# Side-chain replacements in a minibinder against a Nudix hydrolase domain-containing protein

The target is a Nudix hydrolase domain-containing protein from Alphaproteobacteria.

Target sequence: MPVPQFGEPGLEGPYPDRPAAFAVIAHEGLIAVVEVDRRDRGLVVDLPGGGIDPGETAVEAAARECGEEAGLVVRVAARPFARADHFYLHNDDVVRNTRGQFFAATMTGEDPALKIEPDHHLRWIAPDEAVRRLDRDSHAWAVAVWLRLREREGTASSAP

Starting binder sequence: MDKFNLEFLRIILENRDDPERALELMDELFEKFGISKKIGEYFKANLRAIVERGRKGIRKFREE

The predicted pose of the binder on its target:
């Protein structure tokens, strides 16, 4: 699996690694994104996801972050469909190389009590809109890859 | 599938300063792999968004 490197590193590295997991959550022809109020950038649009905690699998992290950021209960695929590394300036002004794993997921419910990130706002948007609006180029690329996989599995033009 | 992703990423990397050339090469790639016009537009939209934001896309890639 090729793992592309996105983002601008700034000064000569190395930069701290940040293992992370993100989800593409499909529901009724839309996908979930989170709009995040960023002090230094205004409104930023990302896939739900974040850092993998100690002792946590990437699948567990993806599911947890969907709850914390969006209040969603999800079933996450056992294996990532894509990986990408992304140099990203975080709110603490530290550039990290986010080592992203991207998972297909389905929404199984909503639980607002899971949501602990008040500056993250769930939006359901069309996939083509997501490719244009996602602020991380690695996230937009992952959605395009995910769409290709779904078309090959889908039967929108099946013959009888 | 990994081969399509590899070739797509190579086109972006090798044509960082010529996005119109990258778009032409993507059409050839899509034909080679039998990519539907609809799916091809998602990959092109990804490149257009990178250019619109003033970024150069991927910087490199590794095998995993």
């Amino acid at each position: 699996m090729p793992v592309p490197q996105f983002g601008e590193p700034g000064l000569e590295g190395p930069y701290p690694d940040r293992p992370a997991a993100f989800a593409v959550i499909a529901h009724e022809g839309l996908i979930a994104v989170v709009e995040v109020d960023r002090r230094d950038r205004g409104l930023v649009v990302d896939l739900p996801g974040g850092g993998i905690d100690p002792g946590e699998t990437a699948v567990e992290a993806a599911a947890r972050e969907c709850g914390e950021e969006a209040g969603l209960v999800v079933r996450v695929a056992a294996r990532p469909f894509a990986r990408a590394d992304h140099f990203y300036l975080h709110n603490d002004d530290v550039v990290r190389n986010t080592r992203g794993q991207f998972f297909a997921a389905t929404m199984t419910g909503e639980d607002p009590a899971l949501k602990i990130e008040p500056d993250h706002h769930l939006r359901w948007i069309a996939p083509d809109e997501a490719v244009r609006r996602l602020d991380r180029d690695s996230h937009a690329w992952a959605v395009a890859v995910w769409l290709r996989l779904r078309e090959r599995e889908g039967t929108a033009s099946s013959a009888p | 599938m990994d081969k399509f992703n590899l070739e797509f990423l190579r086109i972006i990397l090798e044509n960082r300063d010529d996005p119109e050339r990258a778009l032409e090469l993507m059409d050839e790639l899509f034909e080679k792999f039998g990519i539907s016009k609809k799916i091809g537009e998602y990959f092109k939209a990804n490149l257009r968004a990178i250019v619109e934001r003033g970024r150069k896309g991927i910087r490199k890639f590794r095998e995993e």

All structures and effects on binding described here come from computation, not from experiment.

## The binder's terminal strand and helical face

Ile58Thr+Glu64His comes out far behind the starting design in the prediction. Originally, binder Ile58, in the loop before the terminal strand, rests against target Pro4 and Phe6. Binder Glu64 pairs its backbone with target Met1, touches Val3 and forms a salt bridge with Arg83. The mutant cannot be placed reliably on the target, so its contacts offer no explanation. The starting design remains the parent sequence.

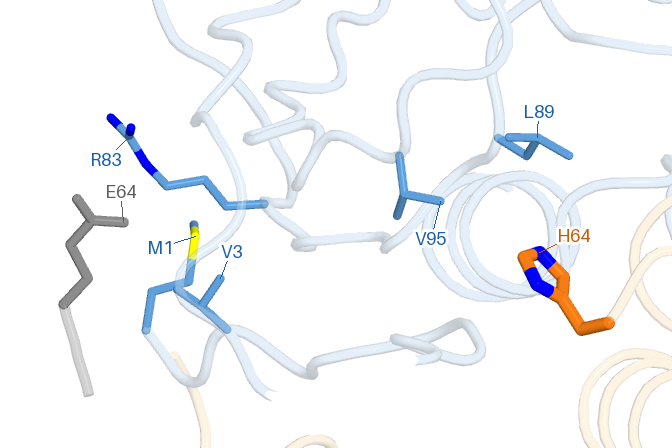
Glu64His, overlaid on the earlier pose near target Met1, Val3 and Arg83, with the old side chain gray, the new one orange and target residues blue. Each close-up shows one of several predicted models, with close polar atoms joined by dashes; the discussion ignores those that don't recur across predictions.

With Asn5Asp+Arg55Tyr, predicted binding is greatly improved. In the binder's first helix, Asn5 only grazes the target, whereas Asp5 lies against target Trp141 and Val145, makes a backbone hydrogen bond to Trp141 and pairs its charge with Arg148. In the binder's loop, Tyr55 gives up the arginine's bonds to target Asp135 and Asp137. Binder Met1 also moves onto target Phe81, Ala82 and Trp141. Better seating of the first helix is a plausible cause, although neither replacement is tested alone. This mutant becomes the parent sequence.

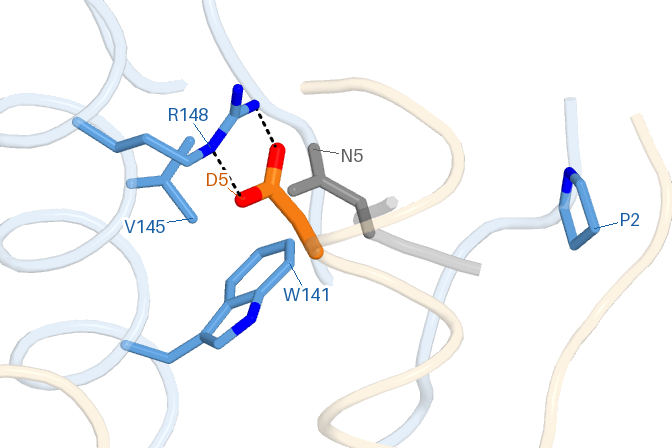
Asn5Asp with target Pro2, Trp141, Val145 and Arg148.

Ile50Met, in the binder's third helix, comes out ahead in the prediction and is carried forward. Both side chains contact target Asp137, but the mutant adds a backbone hydrogen bond between binder Gly57 and target Gly7. The flexible, unbranched methionine may let the neighboring loop settle more comfortably.

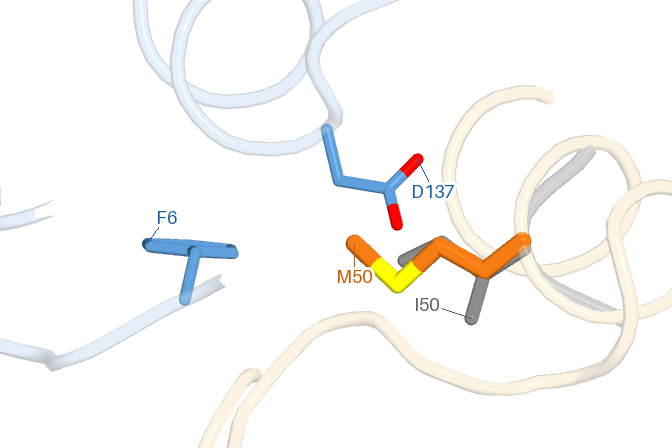
Ile50Met beside target Phe6 and Asp137.

Asn46Phe+Arg59Phe leaves predicted binding about the same, and the parent sequence is kept. On the third helix, Phe46 retains the asparagine's contact with target Trp141 and also reaches Asp137 and Ala140. On the strand, Phe59 loses the arginine's salt bridge to target Glu8 but stays against Phe87 and keeps its backbone bond to Gln5. Binder Ile58 slips off target Pro4. These changes may offset one another, or each may matter little.

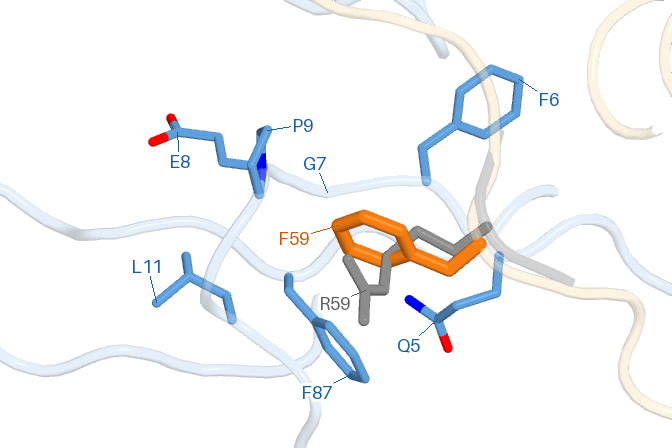
Arg59Phe among target Gln5, Phe6, Gly7, Glu8 and Phe87.

For Met50Arg+Gly57Thr, predicted binding is sharply reduced. Binder Arg50 still touches target Asp137, without forming a salt bridge. Thr57, in the binder's loop, hydrogen-bonds to that aspartate but lacks the glycine's backbone bond to target Gly7, and binder Met1 and Asp5 lose contacts too. A branched residue may fit poorly where glycine lets the chain turn, though the new charge at position 50 could also be responsible.

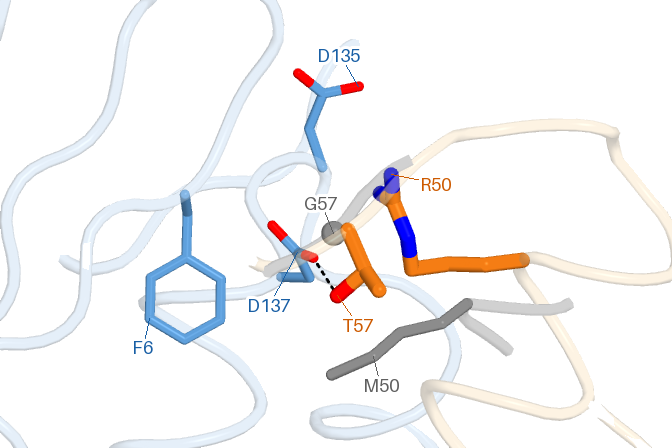
Met50Arg+Gly57Thr with target Phe6, Asp135 and Asp137.

## Around the target's N-terminal segment

Arg59Lys falls behind the parent sequence in the prediction. The lysine preserves the backbone bond to target Gln5 and the salt bridge to Glu8, but leans on Gly7 and Glu8 where arginine lies along Gln5, Pro9 and Phe87. The bond from binder Gly57 to target Gly7 also disappears. Positive charge alone thus seems insufficient here, and packing toward Gln5 and Phe87 may matter more.

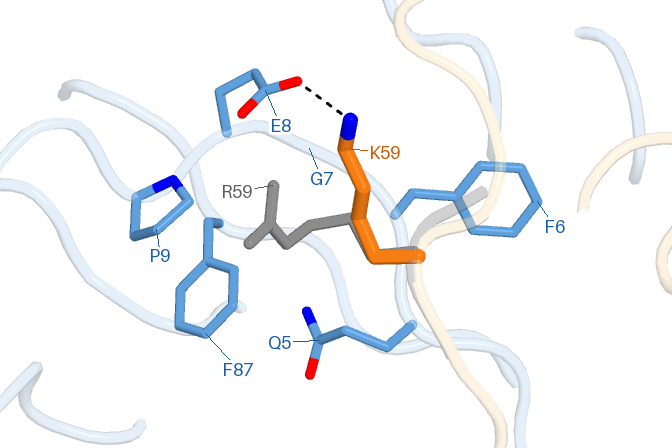
Arg59Lys near target Gln5, Gly7, Glu8, Pro9 and Phe87.

Lys56His makes no appreciable difference to predicted binding and is not retained. This binder loop lysine touches target Glu8, while histidine only brushes Gly7 and Asp137. The lysine's contact therefore appears to contribute little.

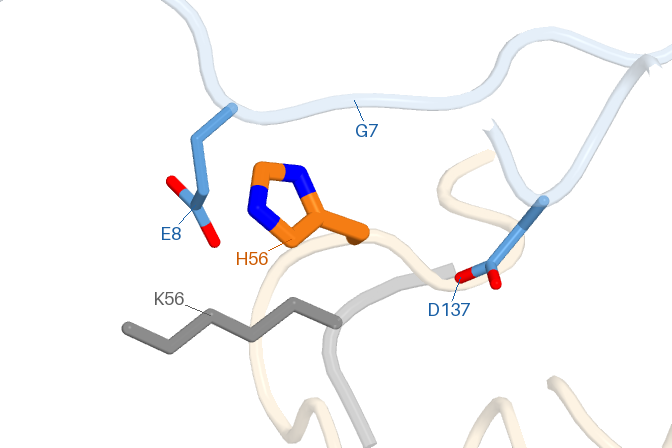
Lys56His with target Gly7, Glu8 and Asp137.

Lys60Arg comes out level with the parent sequence in the prediction. Either strand residue lies against target Gln5 and pairs with its backbone, an interaction that needs no particular basic side chain. The mutant lacks the bond between binder Gly57 and target Gly7, which suggests that this bond is not decisive by itself.

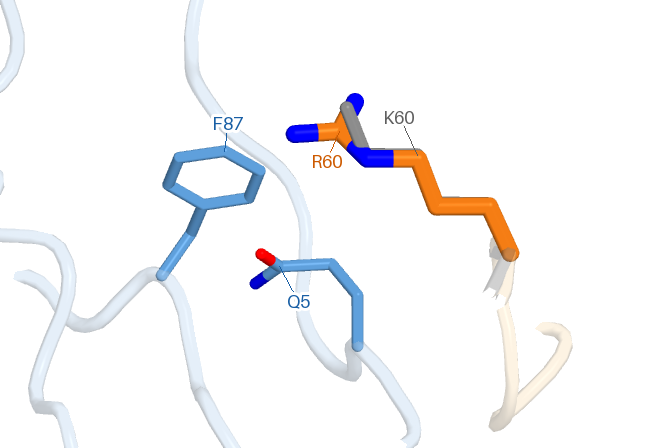
Lys60Arg beside target Gln5 and Phe87.

After Leu9Gln, in the first helix, predicted binding is essentially unchanged. Glutamine keeps the leucine's contacts with target Phe6 and Trp141 but not Pro4, and binder Tyr55 gains contact with target Glu8 and Asp137. The methylene groups of glutamine may supply enough nonpolar surface against the aromatic rings. The parent sequence keeps its leucine.

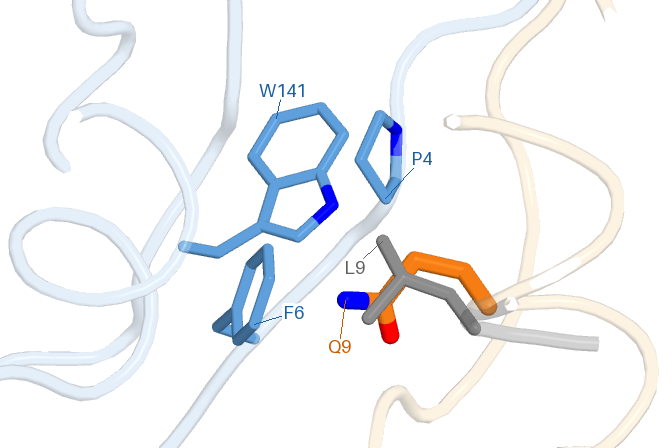
Leu9Gln with target Pro4, Phe6 and Trp141.

## The target's C-terminal helix and the strand pairing

Asp2Trp+Gly57Trp reduces predicted binding. In the parent sequence, binder Asp2 forms salt bridges with target Arg148 and Arg152; Trp2 finds no lasting partner, and the adjacent binder Met1 leaves target Phe81, Ala82 and Trp141. In the loop, Trp57 keeps the backbone bond to target Gly7 but loses that to Asp137. Either the loss of an acid beside the target's arginines or the added bulk in the loop could account for the decline.

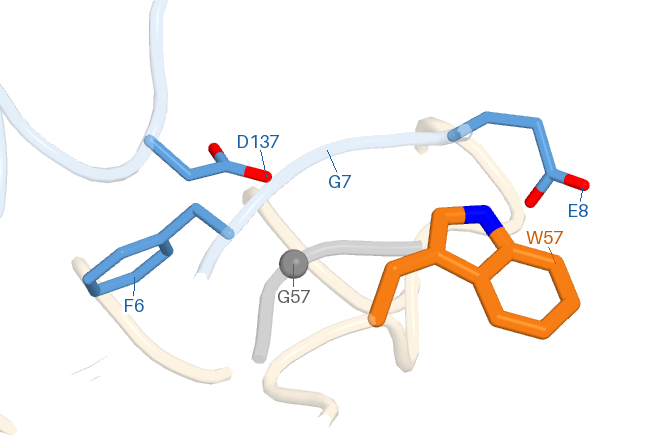
Gly57Trp near target Phe6, Gly7, Glu8 and Asp137.

The Ile39Met+Arg62Gln mutant comes out behind in the prediction. On the third helix, Met39 meets target Leu147, Arg148 and Glu151 just as isoleucine does, although nearby binder Phe43 loses touch with target Val145. On the strand, Gln62 remains paired with the backbone of target Val3 but trades a salt bridge with Asp85, and packing against Val3 and Arg99, for a hydrogen bond to Gln5. The cost cannot be assigned to either replacement alone.

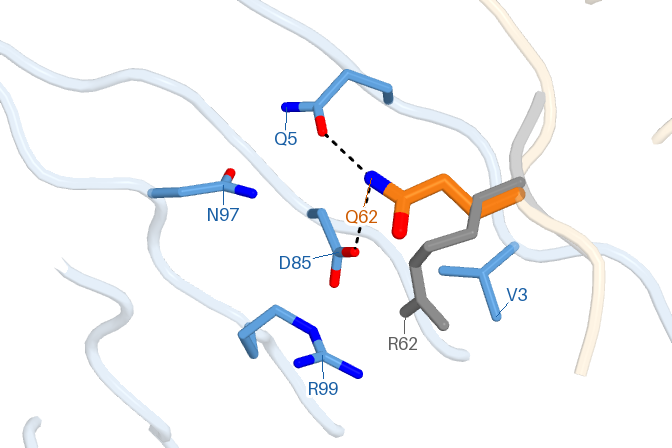
Arg62Gln among target Val3, Gln5, Asp85 and Arg99.

With Lys3Ala+Arg16Pro, predicted binding holds steady, and neither replacement is kept. Binder Lys3, in the first helix, has only a glancing contact with target Met1, as does the loop residue Arg16 with target Glu8. Neither new side chain engages the target consistently, which fits a peripheral role for both positions.

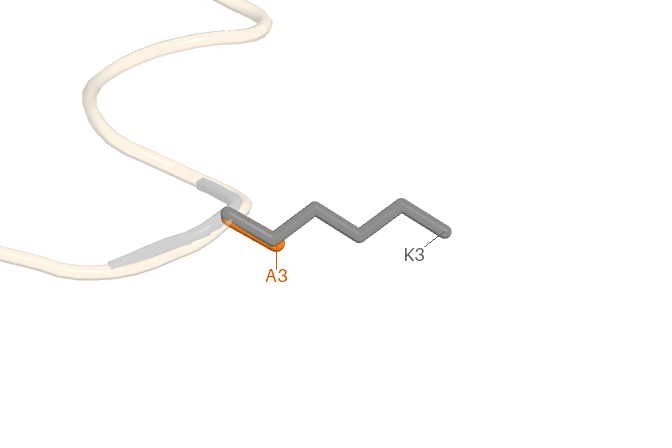
Lys3Ala, with no target residue near enough to be drawn.

Phe43Met+Ile58Thr lands far behind the parent sequence in the prediction. Binder Phe43, on the third helix, covers target Ala144, Val145 and Arg148, while the slimmer methionine misses Val145. Binder Thr58 retains the isoleucine's contact with target Gln5 but not Pro4, and the flanking Gly57 and Arg59 lose their backbone bonds to target Gly7 and Gln5. Both replacements remove nonpolar surface, and either may loosen the interface.

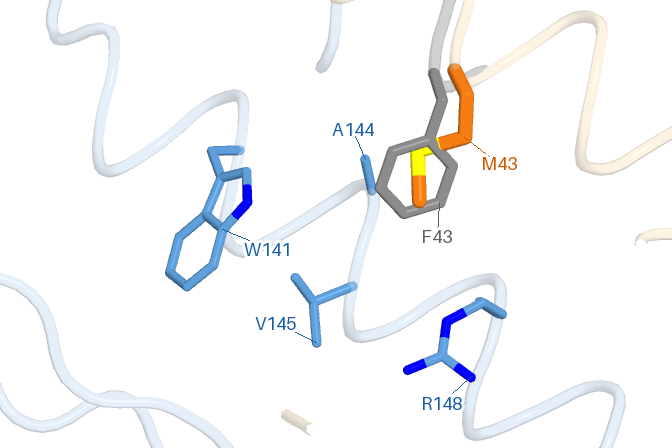
Phe43Met with target Trp141, Ala144, Val145 and Arg148.

For Lys56Asn+Arg62Val, predicted binding is effectively unchanged. Binder Asn56 loses the contact with target Glu8 and only skims Asp137. Binder Val62 keeps just the backbone bond to target Val3, so the arginine's salt bridge to Asp85 appears dispensable in this mutant. Its benefit may be offset by repulsion from nearby target Arg99, and valine is well suited to a strand. The parent sequence stands.

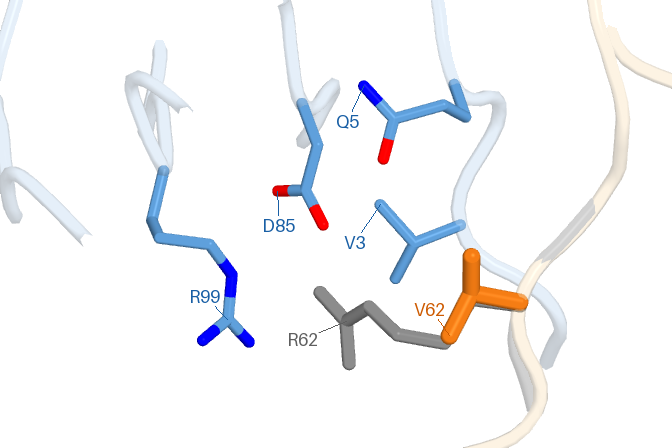
Arg62Val near target Val3, Gln5, Asp85 and Arg99.

## The binder's loop and first helix

Ile58Ser strongly reduces predicted binding. Serine touches target Gln5 but no longer Pro4. The backbone bonds from binder Gly57 and Arg59 to target Gly7 and Gln5 are lost, along with the salt bridge from Arg59 to target Glu8. This single replacement isolates position 58 and agrees with both mutants containing Thr58. Because Asn46Phe+Arg59Phe loses the Pro4 contact without penalty, isoleucine probably has the broader role of holding the start of the strand against the target.

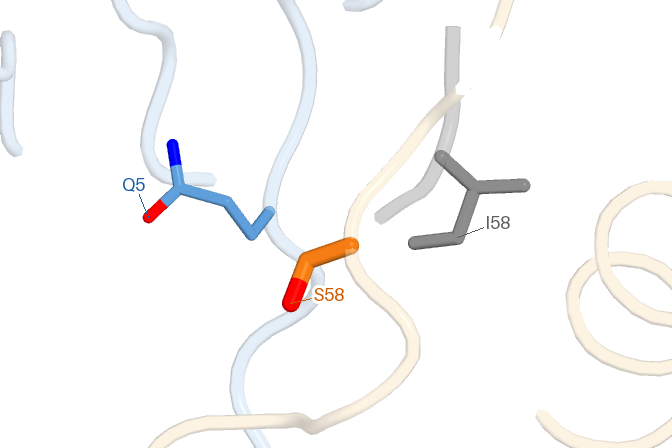
Ile58Ser beside target Gln5, with the old binder overlaid on the new pose.

The prediction puts Gly57Ile+Arg62Phe far behind the parent sequence. In the parent, binder Gly57 bonds through its backbone to target Gly7 and Asp137, and Arg62 engages target Val3 and Asp85. No dependable arrangement emerges for the mutant, so its contacts are unknown. The result is consistent with a preference for glycine at position 57, but Phe62 may contribute.

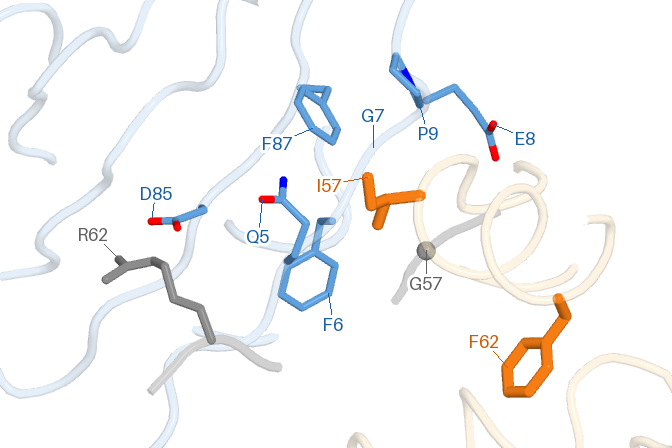
Gly57Ile+Arg62Phe, overlaid on the earlier pose, with target Gln5, Phe6, Gly7, Glu8, Asp85 and Phe87.

Asp5Thr+Arg59Ile roughly ties with the parent sequence in the prediction and is not adopted. Binder Thr5 still touches target Trp141 but lacks the aspartate's hydrogen bond to it and the salt bridge to Arg148. Binder Ile59 loses the bridge to target Glu8 while keeping Gln5 and Phe87, as Phe59 does and Lys59 does not. Neither salt bridge seems essential here, though new contacts from binder Tyr42 to target Val131 and Ala144 may compensate.

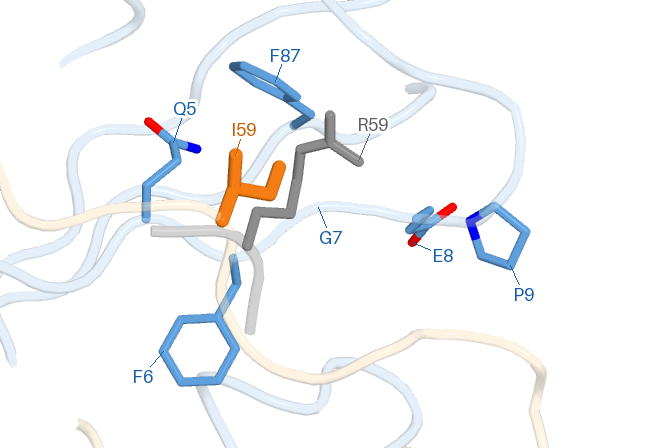
Arg59Ile among target Gln5, Glu8, Pro9 and Phe87.

With Asp2Asn+Asp5Lys, predicted binding is greatly reduced. Binder Asn2 loses the salt bridges to target Arg148 and Arg152. Binder Lys5 leaves target Trp141, Val145 and Arg148 and only grazes target Met1 and Pro2, and the binder as a whole shifts. Removing both acids while adding a positive charge probably makes the first helix a poor match for this arginine-rich surface.

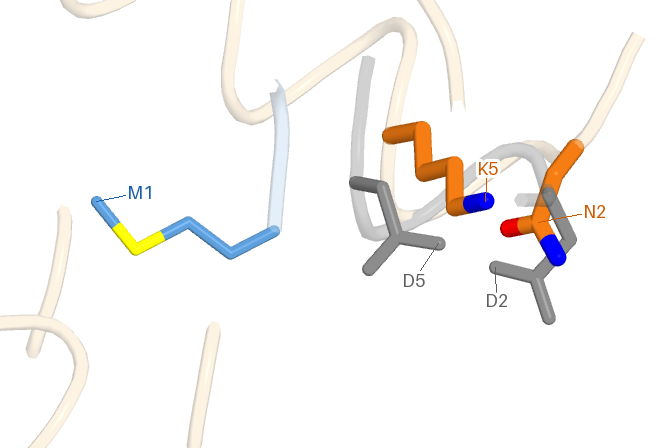
Asp2Asn+Asp5Lys near target Met1, with the old binder overlaid on the new pose.

Leu6Arg+Tyr55Arg comes out ahead in the prediction and becomes the parent sequence. Binder Leu6 lies against target Met1, Pro2 and Pro4, whereas Arg6 scarcely reaches Pro2. In the loop, where Tyr55 has no stable partner, the restored Arg55 forms salt bridges with target Asp135 and Asp137 and hydrogen-bonds to the Asp135 backbone. Binder Met1 also moves to target Arg148. Charge pairing at the acidic patch is the likelier source of the gain, though Arg6 is not tested separately.

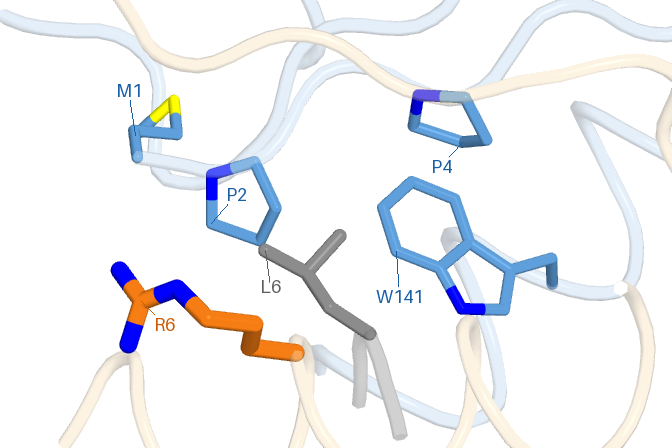
Leu6Arg with target Met1, Pro2, Pro4 and Trp141.

## The interface as a whole

This last mutant is the best design overall, with predicted binding greatly improved over the start. Its net replacements are Asn5Asp+Leu6Arg+Ile50Met, and its interface is modelled with confidence.

Final binder sequence: MDKFDREFLRIILENRDDPERALELMDELFEKFGISKKIGEYFKANLRAMVERGRKGIRKFREE

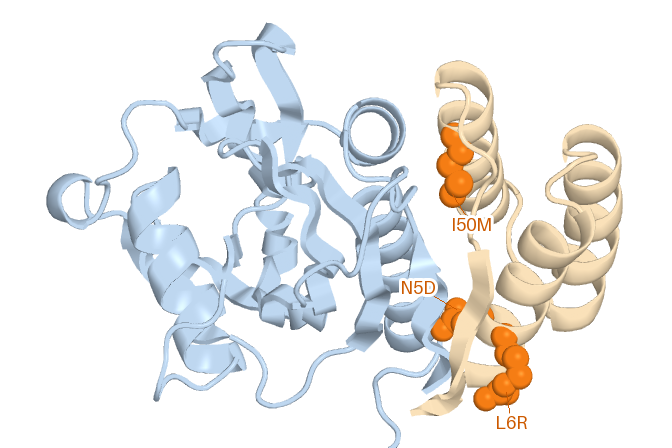
The final complex, with the target pale blue, the binder pale orange and the side chains that differ from the start as orange spheres.

The predictions favor a binder strand, residues 59 to 64, that pairs with the backbone of target Met1, Val3 and Gln5. They favor hydrophobic Ile58 just before it, against target Pro4 and Phe6. Binder position 59 appears to need a side chain that packs against target Gln5 and Phe87, whether charged or not. Positions 56 and 60 tolerate the replacements tried, while results at 62 are mixed and always involve a second change.

Along the target's C-terminal helix, the favored design presents nonpolar and aromatic side chains at binder Phe4, Ile39, Tyr42 and Phe43. It also carries acidic Asp2 and Asp5, the latter paired with target Arg148. Around target Asp135 and Asp137, it places the flexible Met50 and the basic Arg53 and Arg55. Of these binder residues, only Met50 is supported by a single replacement; the rest are inferred from paired replacements or modelled contacts.

The predictions most clearly disfavor a small polar residue at binder position 58, and they also disfavor lysine at 59. On the less direct evidence of paired replacements, they argue against replacing Gly57, removing the aromatic ring at 43, or exchanging the acids at 2 and 5 for a neutral and a basic residue.